# Changing a minibinder against a RelE/StbE family toxin

The target is an addiction module toxin of the RelE/StbE family, from unclassified Erysipelotrichaceae.

Target sequence: MAYKVVMSESAEYDLEQILNYLTVKLYNPIAATNFVNKLESCFNLLSEQPKIYALSNQEYLNKLGYHKCVIDHYVMLYRINEDKQEIVIMRIFYGKQDYIKYL

Starting binder: NRVDYKAVLDLPKNILALIMAPSPGSPEYKKKAKELKKAIKRYVKAALEEEEEEEEEEGESREELLKRLKRMMKRLFKKKSEGLDDIFDFDDD

Structure prediction before any mutation:
């Protein structure tokens, strides 16, 4: 049974910032399009296999139930709500960021 | 507020398709602008329905959602923002 995949407001904002950087700063809308397509594929896979990616090995995030998925150079954090059969995409960070301080 | 990923991702997919389309006035640009308008309608509907289902008293109004989407599009289009007001004109419906 497929899980519903939803994006938090923070994740939507993170995505907007990434796409703005790729499209406007780097003048590369093709790269931006490719990233969106990879996200879509990842979210579709998560709807079928919510636990395919492990919990974060960072202690704080692990205790909060955050799973970690890497897409290109980006880290995506998500949580699983088993009661609602729902996956919430929490954040999307560039992989070399110290994203802990932005949580 | 949490919106289904398909509605969220449809927005940038259609915005980027329009950015990469031939010049305004071409049939291809017009077709892609129409698809973007549809994607905006779907997102707004999904966001407002989610607010109602979760009984959120301080959710975004339809006008606030449209202003936020218009700002996002302007940030992505930058120098090719000509014609954006037509895309956000829903009075014909």
């Amino acid at each position: 049974m497929a899980y519903k995949v939803v994006m938090s407001e923070s994740a939507e904002y993170d995505l907007e910032q990434i796409l703005n950087y790729l499209t406007v700063k780097l003048y590369n809308p093709i790269a931006a399009t490719n990233f969106v397509n990879k996200l879509e594929s990842c979210f579709n896979l998560l709807s079928e296999q919510p636990k395919i990616y492990a919990l974060s090995n960072q202690e704080y995030l692990n205790k909060l139930g955050y799973h970690k998925c890497v897409i290109d150079h980006y880290v995506m954090l998500y949580r699983i709500n088993e009661d609602k059969q729902e996956i919430v995409i929490m954040r999307i960070f560039y992989g070399k960021q110290d994203y802990i301080k932005y949580l | 507020n949490r919106v289904d990923y398909k509605a969220v991702l449809d927005l940038p997919k259609n915005i980027l398709a329009l950015i990469m389309a031939p010049s305004p006035g071409s049939p291809e640009y017009k077709k892609k602008a129409k698809e973007l308008k549809k994607a905006i309608k779907r997102y707004v509907k999904a966001a407002l329905e989610e607010e109602e289902e979760e009984e959120e008293e301080e959710g975004e109004s339809r006008e606030e959602l449209l202003k936020r989407l218009k700002r996002m599009m302007k940030r992505l289009f930058k120098k090719k923002s000509e014609g954006l007001d037509d895309i956000f004109d829903f009075d014909d419906d």

All structures and binding effects here are computed by a model, not measured.

## Trial 1

Binder Asn1 rests against target Glu9. Tyr5, in the binder's first helix, makes a backbone hydrogen bond to target Val5 and packs against Val5 and Phe43. What is the predicted verdict on N1H with Y5L?

Result: Strongly detrimental, so the starting design remains the incumbent. His1 still meets Glu9 and Leu5 keeps the side-chain contacts, but the backbone bond is gone. Binder Leu9 and Leu16 also lose packing, suggesting that the whole helix sits less well.

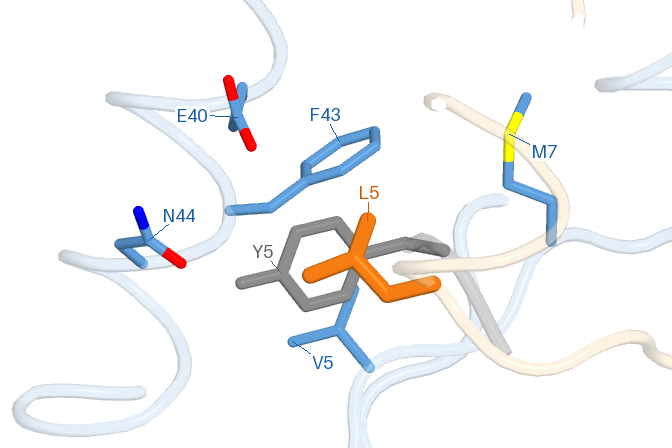
Y5L beside target Val5 and Phe43, with the old side chain gray, the new one orange and target residues blue. These views use one predicted model apiece and draw its polar contacts as dashes; the text goes by what most predictions agree on, which may be fewer bonds.

## Trial 2

Binder Val8 touches target Met7 and Glu12, while Leu9 lies among target Val36, Leu39, Glu40 and Phe43. Does V8I with L9F enhance predicted affinity over the incumbent?

Result: No, it is greatly diminished. Ile8 loses Glu12, Phe9 loses Val36, and the backbone bonds to target Val5 and Met7 disappear. The bulkier pair may push the binder away from the target's strand.

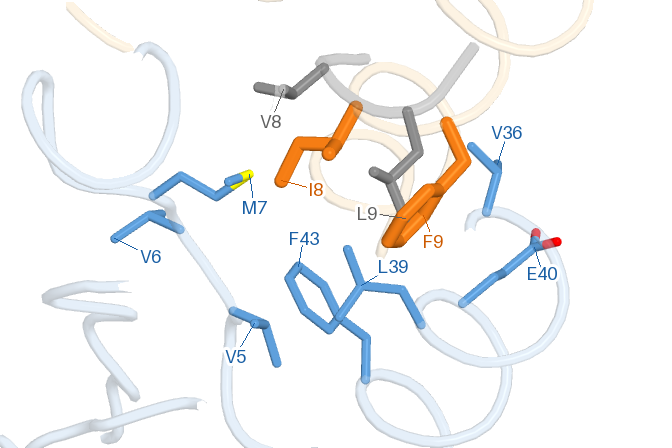
V8I and L9F near target Met7, Val36, Leu39, Glu40 and Phe43.

## Trial 3

Binder Tyr5 contacts target Val5 and Phe43, whereas Phe77, in the third helix, has no lasting target contact. Imagine a version with Y5W and F77L. How would its predicted affinity compare?

Result: Higher, and it becomes the incumbent. Trp5 keeps the backbone bond and the old packing, and also reaches target Glu40 and Asn44. Leu77 stays off the interface. The broader ring plausibly outweighs a few contacts lost elsewhere, though an indirect contribution from F77L cannot be excluded.

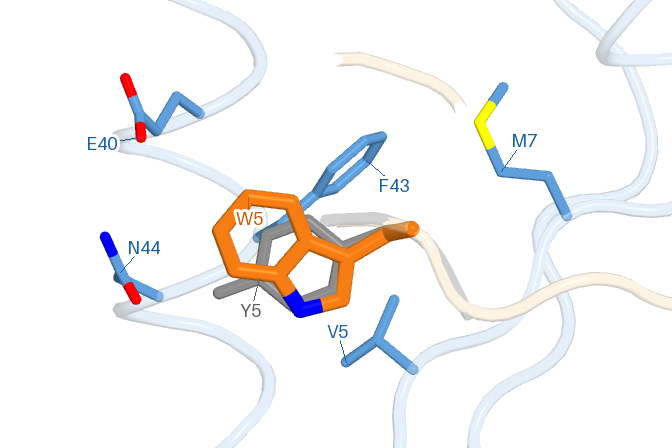
Y5W among target Val5, Met7, Glu40, Phe43 and Asn44.

## Trial 4

Binder Ile19, in the first helix, leans on target Pro29. Glu50, in the second, has no stable partner in the incumbent. What is the computed verdict on I19D with E50D?

Result: Strongly detrimental. The model cannot place this binder reliably, so its contacts are unknown. A charged aspartate probably suits the nonpolar proline ring poorly, and both new aspartates could weaken their helices.

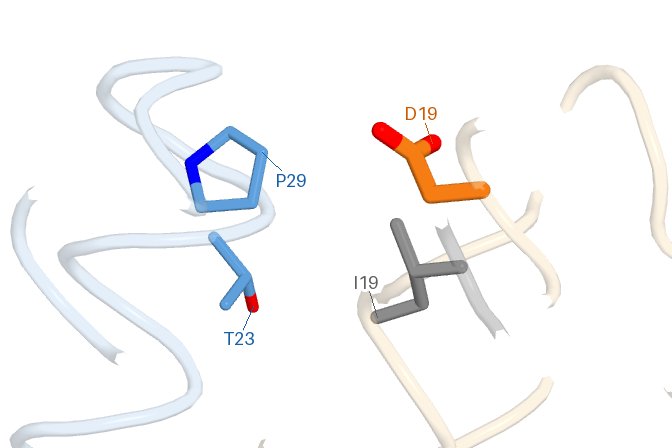
I19D near target Thr23 and Pro29.

## Trial 5

Binder Leu9 covers target Leu39, Glu40 and Phe43, and Leu16 covers target Pro29, Ala32 and Thr33. Does L9R with L16T raise expected affinity?

Result: No, it falls sharply, and no trustworthy binding arrangement emerges. Trading both leucines for charged or polar residues likely spoils the first helix's hydrophobic face.

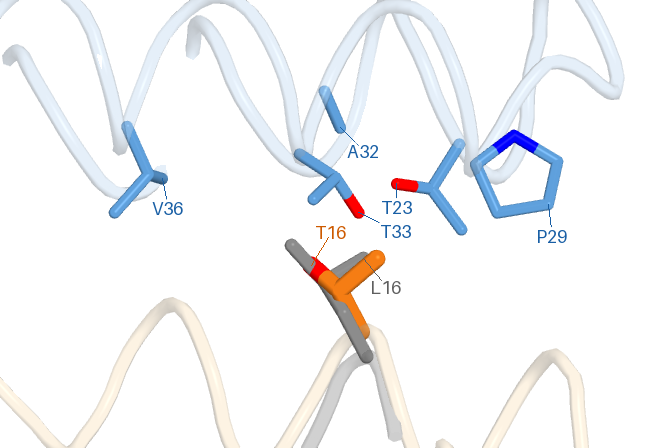
L16T, laid onto the incumbent's pose, near target Pro29, Ala32 and Thr33.

## Trial 6

Binder Asn1 touches target Glu9, and Val3, in a short strand, shares a backbone hydrogen bond with target Met7. How would a version with N1H and V3I compare in predicted affinity?

Result: Roughly unchanged, and the incumbent stays. His1 only grazes the target, while Ile3 preserves the bond. Isoleucine, like valine, is beta-branched and suits a strand. Tolerance of N1H here hints that Y5L caused the loss in trial 1.

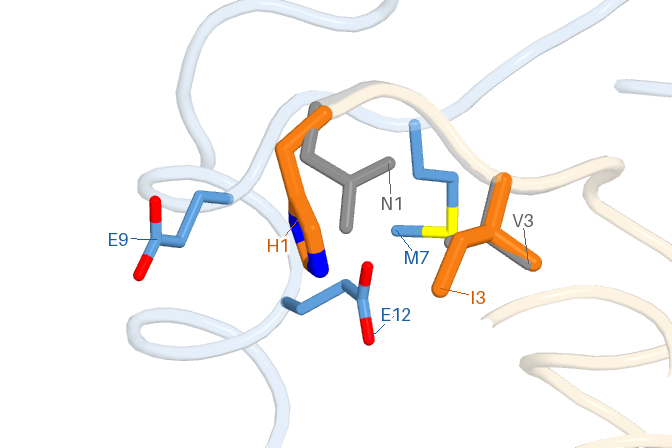
N1H and V3I beside target Met7, Glu9 and Glu12.

## Trial 7

Binder Val3 pairs with the backbone of target Met7, and Asp4 just brushes target Lys4, Val5 and Val6. What is the predicted verdict on V3A with D4L?

Result: Strongly detrimental, with the binder's position left uncertain. Alanine favors strands less than valine does, and leucine removes a negative charge near target Lys4. Either could undermine the strand pairing.

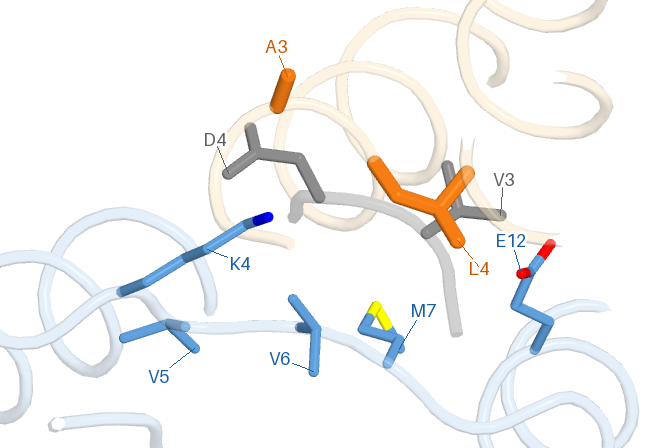
V3A and D4L, laid onto the incumbent's pose, along target Lys4 to Met7.

## Trial 8

Binder Trp5 spans target Val5, Glu40, Phe43 and Asn44. Met72, in the third helix, lies against target Glu16. Does W5I with M72R enhance computed affinity?

Result: No, it is much diminished. Ile5 keeps the backbone bond and picks up target Met7, but no longer reaches Glu40 or Asn44. Arg72 forms a salt bridge with Glu16. The lost coverage may matter, but the cost could also come from the arginine, despite its new bridge.

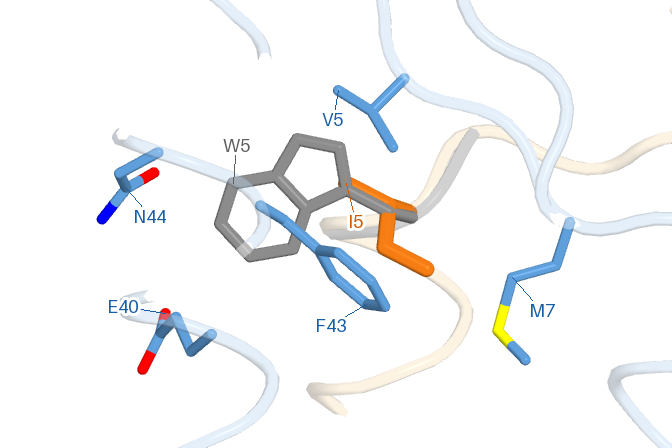
W5I among target Val5, Met7, Glu40, Phe43 and Asn44.

## Trial 9

Binder Arg2 lies across target Val6 and Val88 and forms a salt bridge with Glu86, close to the similarly charged Lys84. Binder Val3 bonds to the backbone of target Met7. How would R2I with V3F compare in modelled affinity?

Result: Far lower. Ile2 retains only Val6, while Phe3 keeps the bond and adds packing on target Glu12. Arginine offers both a long nonpolar stem and a charged tip, and losing that combination may be costly. The phenylalanine could also contribute.

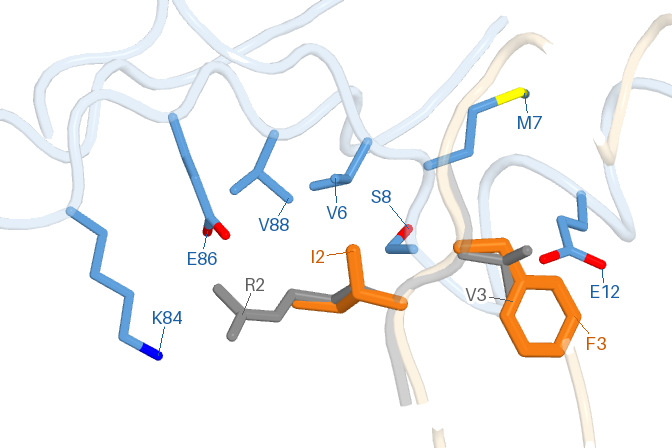
R2I and V3F near target Val6, Met7, Glu12, Glu86 and Val88.

## Trial 10

Binder Lys13 packs against target Val36 and pairs its charge with Glu40. Binder Glu50 has no consistent contact. What is the expected verdict on K13A with E50D?

Result: Strongly detrimental, and the model finds no dependable placement. Alanine cannot supply lysine's reach or charge, which is a plausible cause. However, E50D also appears in the large loss of trial 4 and may share the blame.

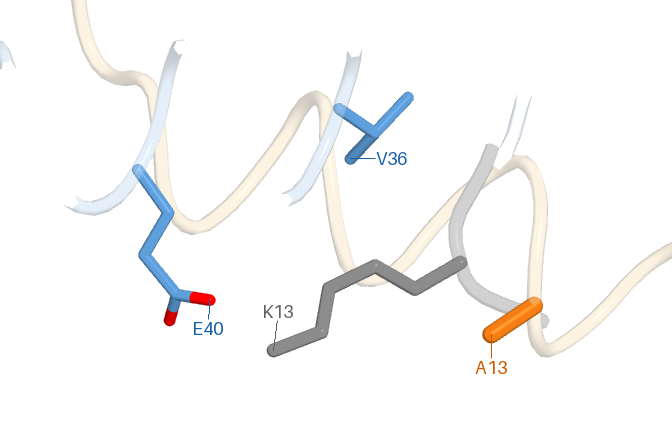
K13A, laid onto the incumbent's pose, near target Val36 and Glu40.

## Trial 11

Binder Arg2 contacts target Val6, Val88 and Glu86. Tyr43, in the binder's second helix, both packs against and hydrogen-bonds to target Glu12. Does R2Y with Y43F improve predicted affinity?

Result: No, it drops steeply. Tyr2 spreads over target Val6, Met7, Ser8 and Val88 but has no salt bridge. Phe43, lacking the hydroxyl, loses hold of Glu12. The added packing apparently cannot replace these polar links to the target's glutamates.

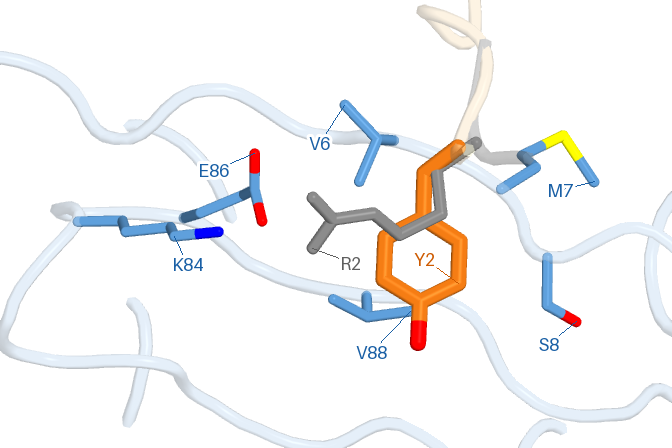
R2Y near target Val6, Met7, Ser8, Glu86 and Val88.

## Trial 12

Binder Tyr43 holds target Glu12, while Glu54, later in the same helix, only skims target Lys84. How would a version with Y43Q and E54P compare in expected affinity?

Result: Far lower, with no reliable model of the contacts. Glutamine can donate a hydrogen bond but lacks tyrosine's reach and flat ring. Proline may also disrupt the helix, so the effects cannot be separated.

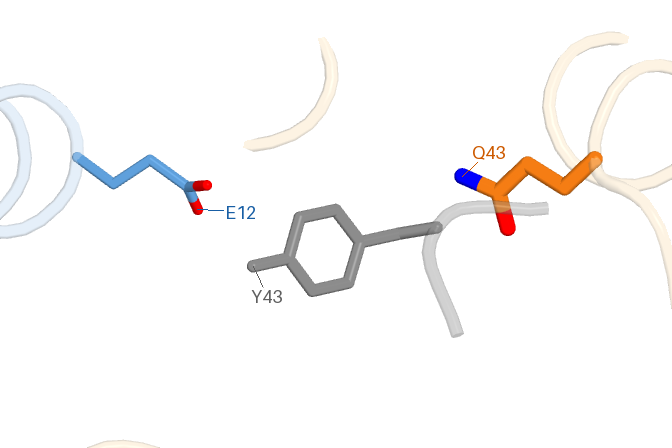
Y43Q, laid onto the incumbent's pose, near target Glu12.

## Trial 13

Binder Val8 sits against target Met7 and Glu12, and Leu16 against target Pro29, Ala32 and Thr33. What is the predicted verdict on V8K with L16V?

Result: Strongly detrimental. Lys8 adds a salt bridge to Glu12 and a hydrogen bond to the Met7 backbone, and Val16 keeps the leucine's partners. Binder Asn1 and Arg2 lose packing, however, which suggests that the N-terminus shifts. The contacts at the changed positions do not explain the loss.

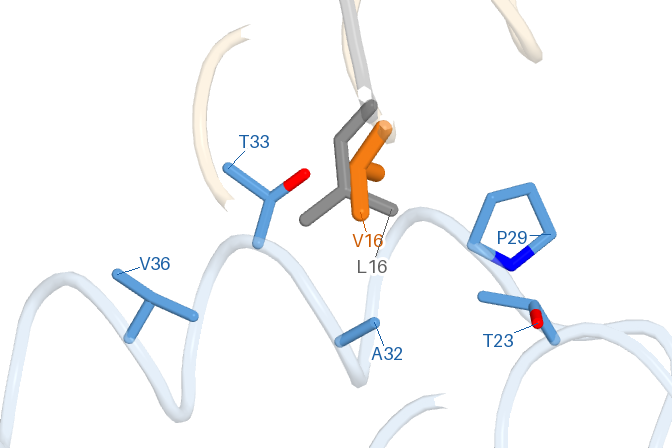
L16V near target Pro29, Ala32 and Thr33.

## Trial 14

Binder Asn1 meets target Glu9. Pro12, within the first helix, touches target Leu19 and Val36. Does N1S with P12A enhance predicted affinity?

Result: Yes, and this variant becomes the incumbent, carrying Y5W and F77L with it. Ser1 makes only glancing contact, and Ala12 keeps just Val36. Binder Val3 gains target Glu12 and Ile19 gains Thr23, while Arg2 and Leu16 lose some packing. Alanine may steady the helix by restoring the backbone hydrogen bond that proline cannot donate, though neither change is tested alone.

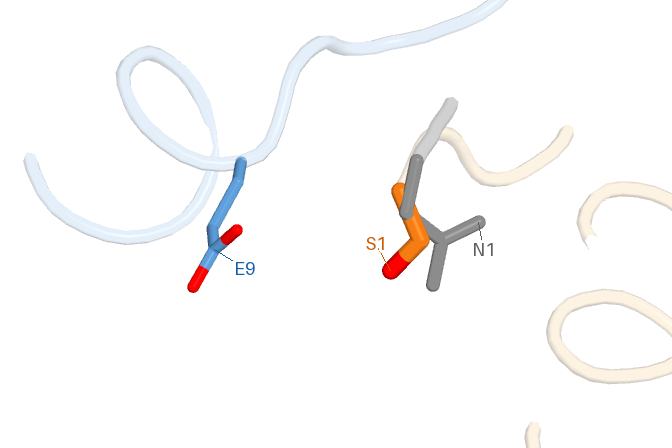
N1S beside target Glu9.

## Trial 15

Binder Met20, in the first helix, touches target Pro29, and Met72 touches target Glu16. Imagine M20Y with M72H. How would computed affinity compare with the incumbent's?

Result: Lower. Tyr20 packs against target Pro29 and Ile30 and hydrogen-bonds to their backbone, while His72 hydrogen-bonds to Glu16. Binder Ala12, though, loses target Val36. The rigid rings may fit less easily than flexible methionines, and the new bonds may not repay the cost of displacing water.

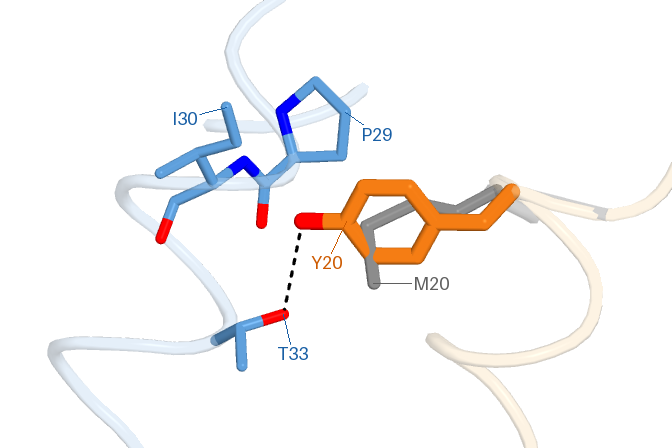
M20Y near target Pro29, Ile30 and Thr33.

## Trial 16

Binder Ser26 and Ser61 lie in loops, with no persistent target contact. What is the modelled verdict on S26T with S61T?

Result: Neutral, so the incumbent stays. Neither threonine engages the target, and an extra methyl group away from the interface probably matters little.

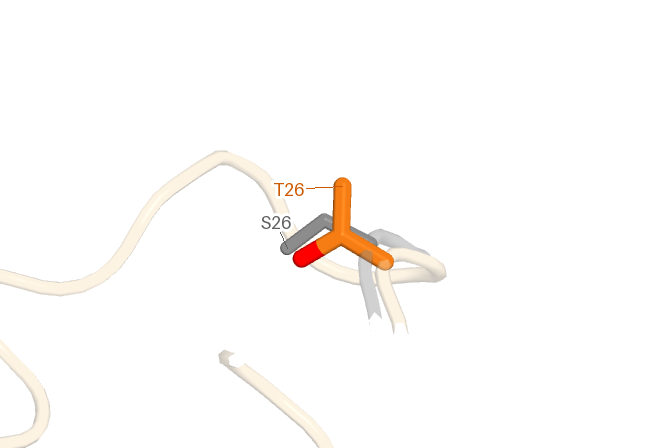
S26T, with no target residue close enough to be drawn.

## Trial 17

Binder Tyr43 hydrogen-bonds to target Glu12. In this incumbent, Glu54 forms a salt bridge with target Lys84, near the negatively charged Glu86. Does Y43L with E54M raise predicted affinity?

Result: No, it is greatly diminished. Neither new residue holds on to the target, although binder Arg68 now bridges to Glu12. Nonpolar side chains seem poorly suited to these charged partners. Every replacement of Tyr43 so far accompanies a large predicted loss, though always alongside another change.

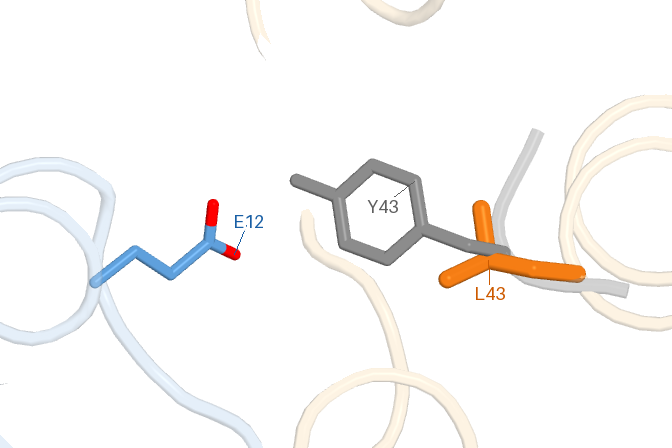
Y43L near target Glu12.

## Trial 18

Binder Trp5 covers target Val5, Glu40, Phe43 and Asn44, and Glu50 now forms a salt bridge with target Lys4. How would a version with W5V and E50Y compare in expected affinity?

Result: About the same, and the incumbent stays. Binder Val5 keeps the backbone bond and packs against target Val5, Val6, Met7 and Phe43. Tyr50 gives up the bridge but packs against target Val6 and Glu86, hydrogen-bonding to the latter. These gains may offset the lost ring, so tryptophan is not indispensable at position 5.

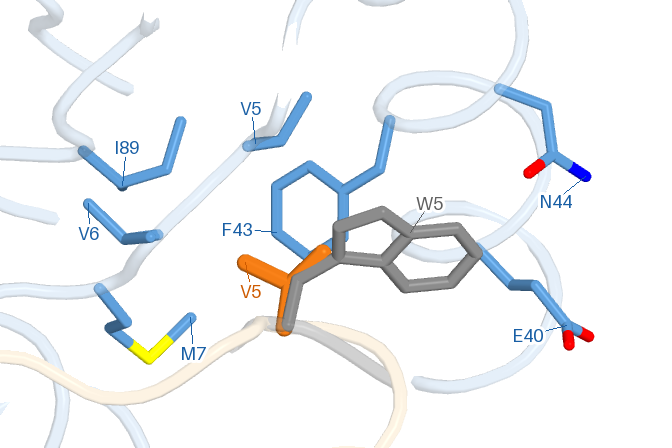
W5V among target Val5, Val6, Met7, Glu40, Phe43 and Asn44.

## Trial 19

Binder Val8 contacts target Met7 and Glu12. Leu76, in the third helix, rests on target Leu19 and Asn20. What is the predicted verdict on V8Q with L76V?

Result: Strongly detrimental. Gln8 keeps the valine's partners, but Val76 loses Leu19 and merely grazes the target helix. Binder Val3 also loses its backbone bond to Met7. Valine may be too short at position 76, and the larger side chain at position 8 may disturb the neighboring strand.

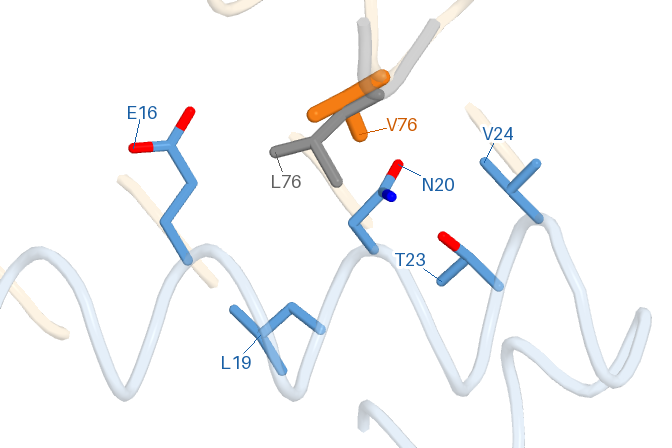
L76V near target Leu19, Asn20, Thr23 and Val24.

## The best design

The best design comes from trial 14 and carries N1S, Y5W, P12A and F77L. It is predicted to bind far better than the start, with a confidently modelled interface.

Final binder: SRVDWKAVLDLAKNILALIMAPSPGSPEYKKKAKELKKAIKRYVKAALEEEEEEEEEEGESREELLKRLKRMMKRLLKKKSEGLDDIFDFDDD

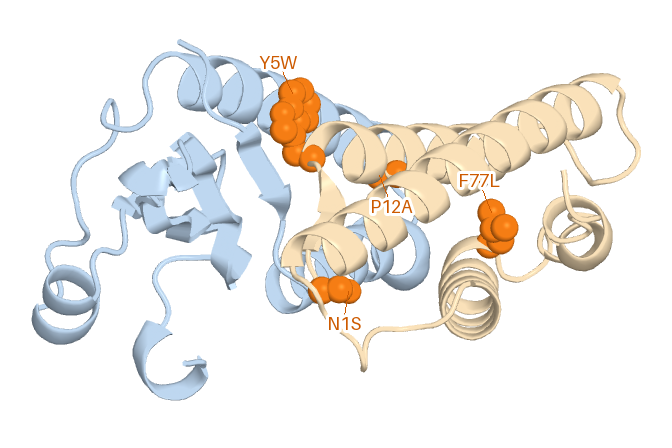
The whole final complex, with the target pale blue, the binder pale orange and side chains that differ from the start as orange spheres.

## What this target wants

Because the changes come in pairs, preferences at single positions are inferences.

The predictions favor backbone pairing from binder positions 3 and 5 to target Met7 and Val5. Position 3 suits valine or isoleucine, and Arg2 supplies a salt bridge to target Glu86. At position 5, tryptophan gives broad coverage around target Phe43, although valine does comparably when paired with Tyr50.

Along the first helix, the predictions favor a mostly nonpolar face: compact Val8, Leu9 against target Leu39 and Phe43, helix-friendly Ala12 against Val36, Leu16 against Ala32 and Thr33, and Ile19 and Met20 against Pro29. Binder Lys13 adds a charged link to target Glu40.

In the other helices, they favor keeping binder Tyr43, with its ring and hydroxyl on target Glu12, and Leu76 on target Leu19. Binder Met72 and Arg75 meet target Glu16, while binder glutamates 50, 53 and 54 complement target Lys4 and Lys84.

The predictions discourage enlarging position 8, putting charge into the hydrophobic face, shortening the leucines, and removing polar partners of the target's glutamates. Extra hydrogen bonds or salt bridges do not guarantee a predicted gain, especially when existing packing is lost.